The target was a bacterial Wzt C-terminal domain-containing protein, possibly one domain of a larger chain.

Target sequence: MDIQIAALCDAATDSHGKLNILGTFDTINAGQLPAVHPQCSIALRLVFNKMEEGHKELKLTFVDEDGKLVMPSIDIPVDVQVPDDTSFISRNFIINIQQLRFERAGHFGIDIALAGHHVGSIPLLVRHTAAAQPPQDA

Starting binder, a 116-residue nanobody: EVQLVESGGGLVQAGGSLRLFCAASGFTISDYDMAWLRQAPGKRREWVALILKDGVTFYADSVKDRFTISRDNAKNTVSLQMNSLKPEDTAIYFCARDDEDGRALWGQGTQVTVSS

The site comprised a loop from target Leu69 to Ser73 and nearby, mostly strand residues, including Ile74 to Asp79 and Ile94 to Arg101. Numbering is sequential along each chain, rather than following an antibody scheme. All structures and outcomes here were computed, and no affinity was measured.

## Variant 1: Leu50 to Gly

The starting nanobody had no reliable docked position, so its CDR2 residue Leu50 had no assignable contacts. With Gly there, it was predicted to bind worse. The variant also lacked a dependable pose, leaving the reason unclear.

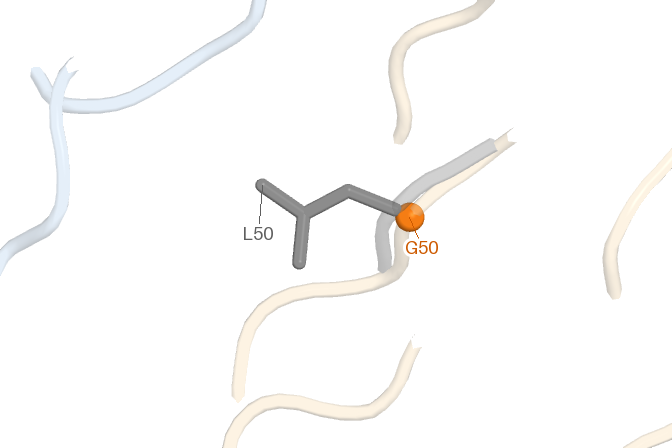
Leu50 to Gly, with the old binder laid onto the new pose, the old side chain gray and the new residue orange; target residues, blue in close-ups, are too distant to appear. Each close-up shows one of several predicted models, with close polar atoms joined by dashes; the text counts only contacts that most of the models share.

## Variant 2: Asp98 to Tyr

Binder Asp98, in CDR3, likewise had no known partner when it became Tyr. Predicted affinity rose sharply, making this the running best. The complex now had a credible pose, with Tyr98 against target Pro72. Aromatic rings stack well on proline, which may explain the gain.

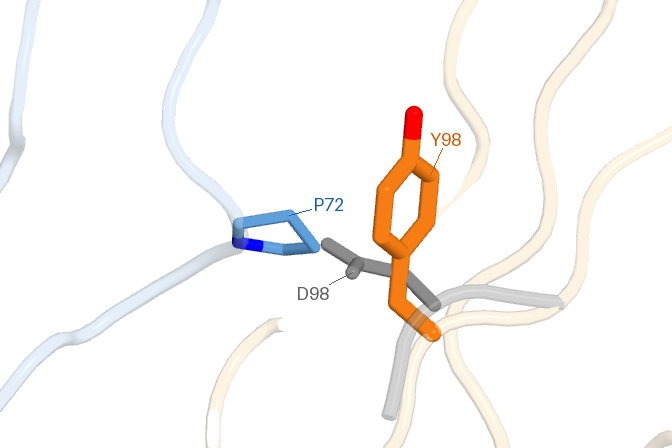
Asp98 to Tyr, with target Pro72.

## Variant 3: Asp54 to Phe, Tyr59 to Phe

In CDR2, Asp54 lay against target Arg101, near the like charge of target Glu103. Binder Tyr59 made a backbone-to-backbone hydrogen bond with target Asn96 and rested on target Gln98. Changing both to Phe was predicted to be very harmful. The pose became uncertain; losing either the acid beside the arginine or the tyrosine hydroxyl could have been responsible.

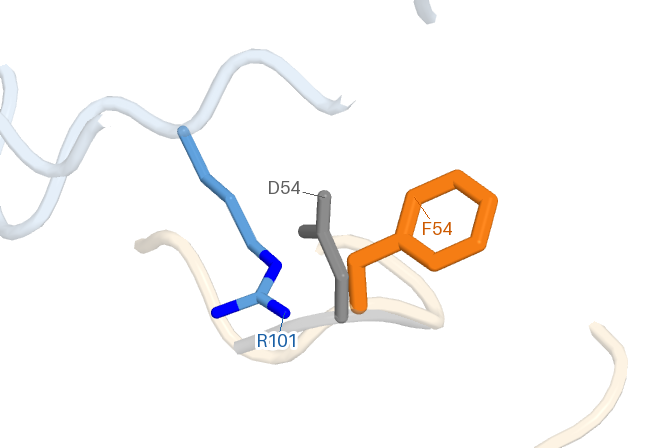
Asp54 to Phe, laid onto the earlier pose, with target Arg101.

## Variant 4: Asp54 to Tyr, Arg103 to Asn

Binder Asp54, beside target Arg101, became Tyr, while CDR3 Arg103, which had no stable contact, became Asn. Predicted affinity fell. Tyr54 only grazed Arg101, and Asn103 found no partner. Weaker contact with the arginine was a plausible cause, though neither substitution was tested alone.

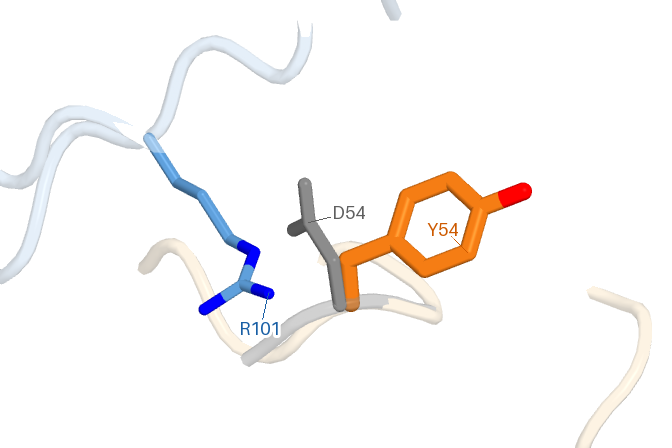
Asp54 to Tyr, with target Arg101.

## Variant 5: Val56 to Thr

CDR2 Val56, which sat against target Gln99, Leu100 and Arg101, was replaced by Thr. This variant was predicted to bind better and became the running best, keeping Tyr98. Thr56 still packed against Gln99 and Leu100 and hydrogen-bonded to the backbone of Gln99 and Arg101. Threonine resembles valine in shape, so it probably added polar bonding without disturbing the fit. Binder Asp54 also no longer lay near target Glu103.

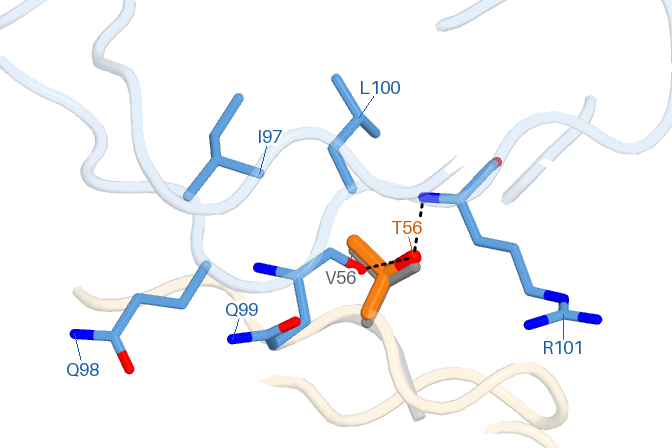
Val56 to Thr, with target Ile97 through Arg101.

## Variant 6: Phe58 to Leu, Gly102 to Asp

CDR2 Phe58 covered target Met71, Ile74, Ile95 and Ile97, whereas CDR3 Gly102 had no lasting contact. Substituting Leu and Asp, respectively, was predicted to be helpful, and both joined the running best. Leu58 retained Met71 and Ile97. Asp102 reached target Leu69 and Ser73, hydrogen-bonding to the serine's side chain and backbone. Those bonds may have anchored CDR3, but the credit could not be divided between the substitutions.

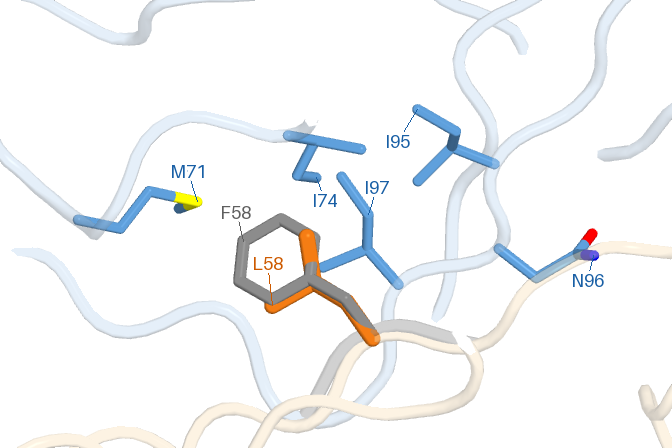
Phe58 to Leu, with target Met71, Ile74, Ile95, Asn96 and Ile97.

## Variant 7: Gly55 to His

CDR2 Gly55, which only brushed target Gln98 and Gln99, became His. The substitution was predicted to be harmless but brought no gain, and was not kept. His55 hardly reached Gln99, suggesting a position at the rim of the interface.

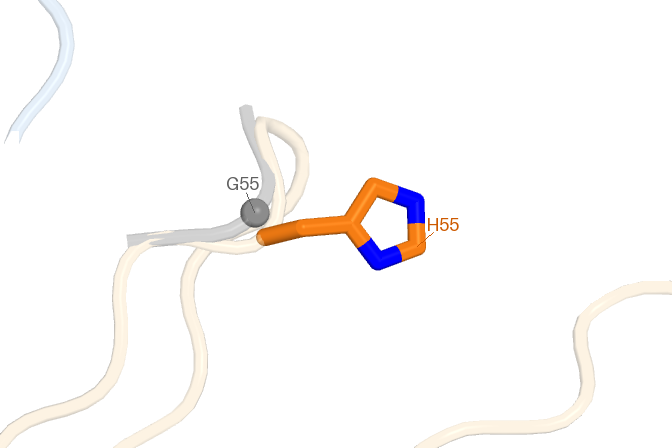
Gly55 to His, with no target residue near enough to draw.

## Variant 8: Leu52 to Thr

CDR2 Leu52, packed against target Met71, was shortened to Thr. Predicted affinity stayed about level, and the running best stood. Thr52 made only glancing contact with Met71, and binder Asp54 again approached target Glu103. Apparently neither change mattered much.

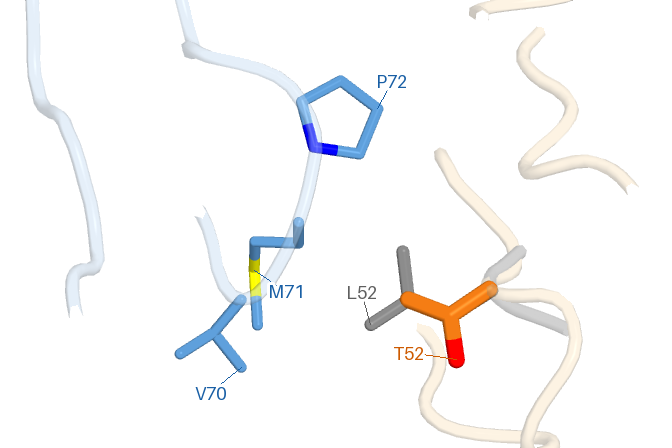
Leu52 to Thr, with target Val70, Met71 and Pro72.

## Variant 9: Tyr98 to Phe

Binder Tyr98, resting on target Pro72, lost its hydroxyl to become Phe. The variant was predicted to bind about as well, so Tyr stayed. Phe98 kept the proline contact, implying that the ring mattered more than the hydroxyl.

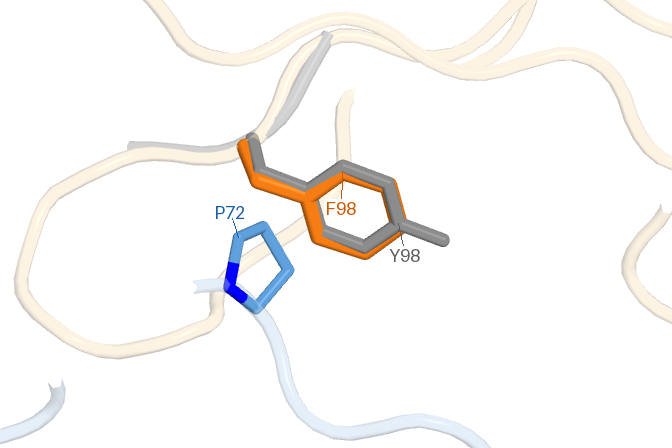
Tyr98 to Phe, with target Pro72.

## Variant 10: Gly55 to Asn

Binder Gly55, lightly touching target Gln98 and Gln99, was changed to Asn. Predicted affinity hardly moved, and Gly remained. Asn55 skimmed the same glutamines, its amide apparently finding nothing useful to bond with.

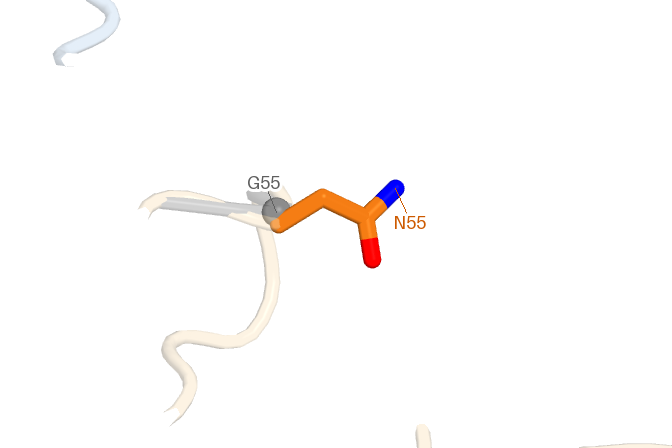
Gly55 to Asn, with no target residue near enough to draw.

## Variant 11: Asp31 to Ser, Leu58 to Tyr

CDR1 Asp31, without a steady partner, became Ser, and binder Leu58, on target Met71 and Ile97, became Tyr. Predicted affinity fell steeply, and no trustworthy pose remained. Since Phe had fitted at position 58, a hydroxyl pushed into the hydrophobic patch seemed likelier trouble than the ring, although Ser31 could have contributed.

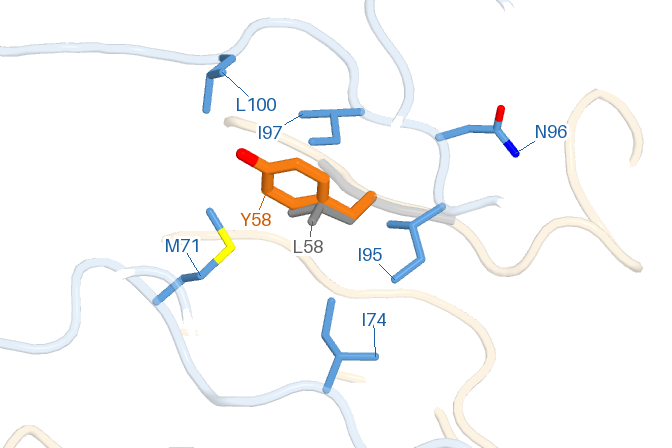
Leu58 to Tyr, laid onto the earlier pose, with target Met71, Ile74, Ile95, Asn96, Ile97 and Leu100.

## Variant 12: Tyr98 to Asp, Asp102 to Tyr

Binder Tyr98, on target Pro72, and binder Asp102, on target Leu69 and Ser73, swapped identities. The result was predicted to bind far worse. Asp98 still touched Pro72 but offered no ring, while Tyr102 had no persistent contact, forfeiting the Ser73 hydrogen bonds. Both losses may have counted.

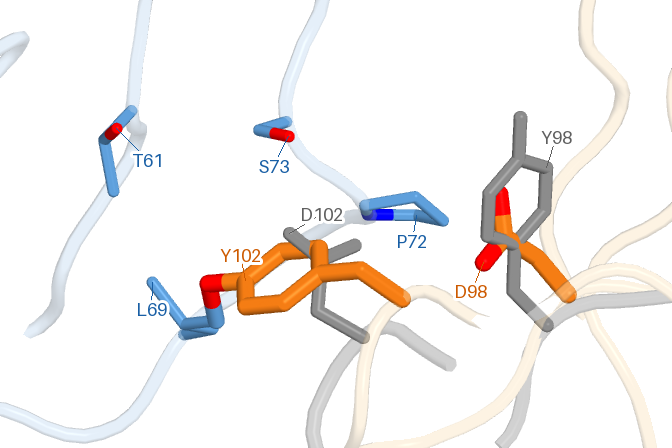
Tyr98 to Asp and Asp102 to Tyr, with target Thr61, Leu69, Pro72 and Ser73.

## Variant 13: Leu52 to Glu, Tyr59 to Leu

Binder Leu52, against target Met71, became Glu, and binder Tyr59, alongside target Asn96 and Gln98, became Leu. Together they were predicted to be severely harmful, and the model could not place the nanobody reliably. A charge beside methionine may have been costly, as may the loss of tyrosine packing on Gln98.

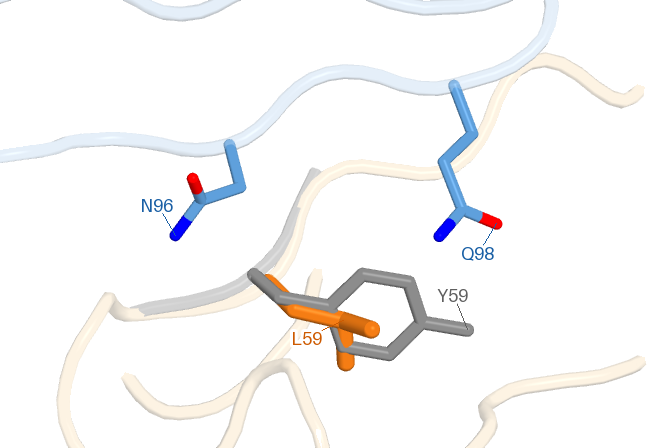
Tyr59 to Leu, laid onto the earlier pose, with target Asn96 and Gln98.

## Variant 14: Thr56 to Asn

Binder Thr56, bonded to the backbone of target Gln99 and Arg101, was replaced by Asn. Predicted affinity fell. Asn56 packed against target Gln99 and Leu100 but lost the hydrogen bonds. Polarity alone seemed insufficient without threonine's hydroxyl geometry.

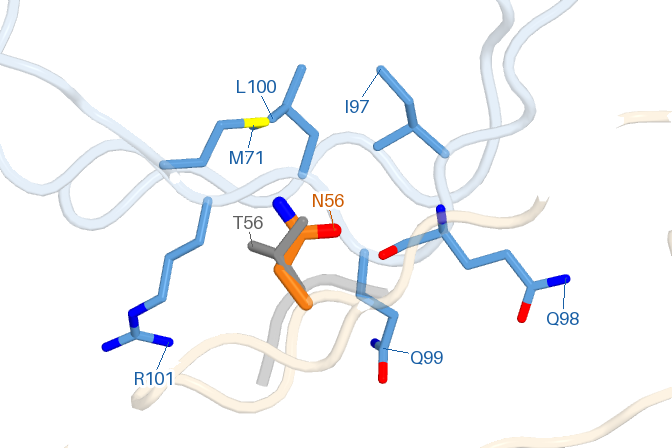
Thr56 to Asn, with target Met71 and Ile97 through Arg101.

## Variant 15: Gly55 to Phe

Binder Gly55, at the fringe of target Gln98 and Gln99, became Phe. The predicted effect was neutral, leaving the running best unchanged. Even this large ring merely grazed Gln99, so it probably faced solvent.

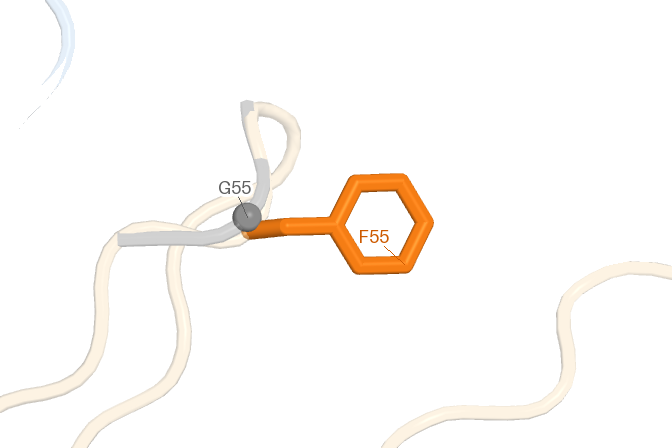
Gly55 to Phe, with no target residue near enough to draw.

## Variant 16: Leu52 to Phe, Leu58 to His

Binder Leu52 and Leu58 both touched target Met71, with Leu58 also on target Ile97. They became Phe and His, respectively. This variant was predicted to bind much worse and had no convincing pose. Phe52 may have crowded the methionine, or polar His58 may have suited the hydrophobic patch poorly.

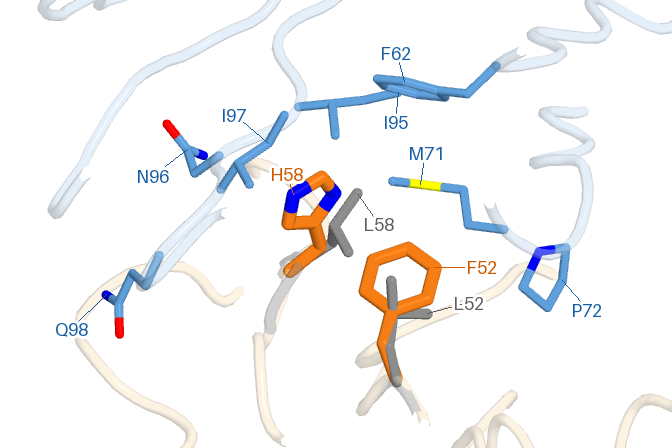
Leu52 to Phe and Leu58 to His, laid onto the earlier pose, with target Phe62, Met71, Pro72 and Ile95 through Gln98.

## Variant 17: Thr56 to Ile, Leu58 to Met

Binder Thr56, bonded to the target backbone at Gln99 and Arg101, became Ile, while binder Leu58, on target Met71 and Ile97, became Met. The pair was predicted to be harmful. Ile56 lay against target Leu100 and Arg101 without hydrogen bonds, and Met58 additionally reached target Phe62 and Ile74. The lost bonds were the likelier cause, echoing Asn56, but Met58 was never tested separately.

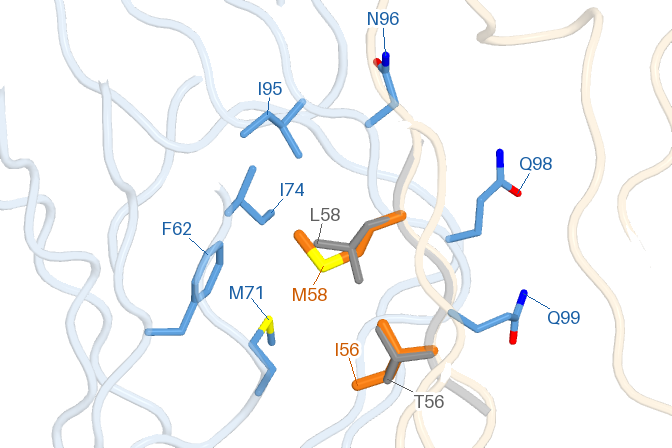
Thr56 to Ile and Leu58 to Met, with target Phe62, Met71, Ile74, Ile95, Asn96, Gln98 and Gln99.

## The overall best

Variant 6 finished best, carrying Thr56, Leu58, Tyr98 and Asp102. It was predicted to bind far better than the start, with a confidently modelled interface.

Final sequence: EVQLVESGGGLVQAGGSLRLFCAASGFTISDYDMAWLRQAPGKRREWVALILKDGTTLYADSVKDRFTISRDNAKNTVSLQMNSLKPEDTAIYFCARYDEDDRALWGQGTQVTVSS

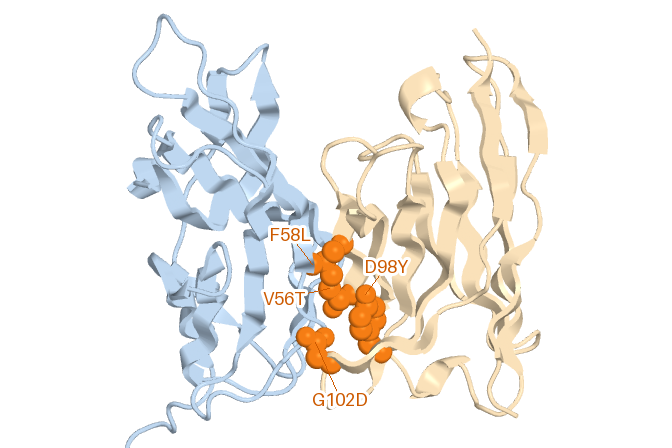
The final complex, with the target pale blue, the binder pale orange and side chains that differ from the start as orange spheres.

## What the target wanted

The predictions favored an aromatic ring, Tyr or Phe, at binder position 98 against target Pro72, and Thr at binder 56 to bond with the target backbone at Gln99 and Arg101. Less certainly, because they arrived together, they favored nonpolar Leu at binder 58 on target Met71 and Ile97, and Asp at binder 102 beside target Ser73.

Binder Thr57 and Tyr59 paired backbone to backbone with target Gln98 and Asn96. Framework residues also contributed contacts, though none was varied: binder Trp47 lay on target Ile74 and Ile95, and binder Arg44 formed a salt bridge with target Asp79.

Binder position 55 accepted every replacement tried without benefit, and 52 tolerated Thr. The predictions argued against Gly at 50 in the starting design, and against giving up the hydroxyl at 56. Paired substitutions also suggested avoiding polar rings at 58, charge or bulk at 52, aromatics at 54 or 102, and replacement of Tyr59.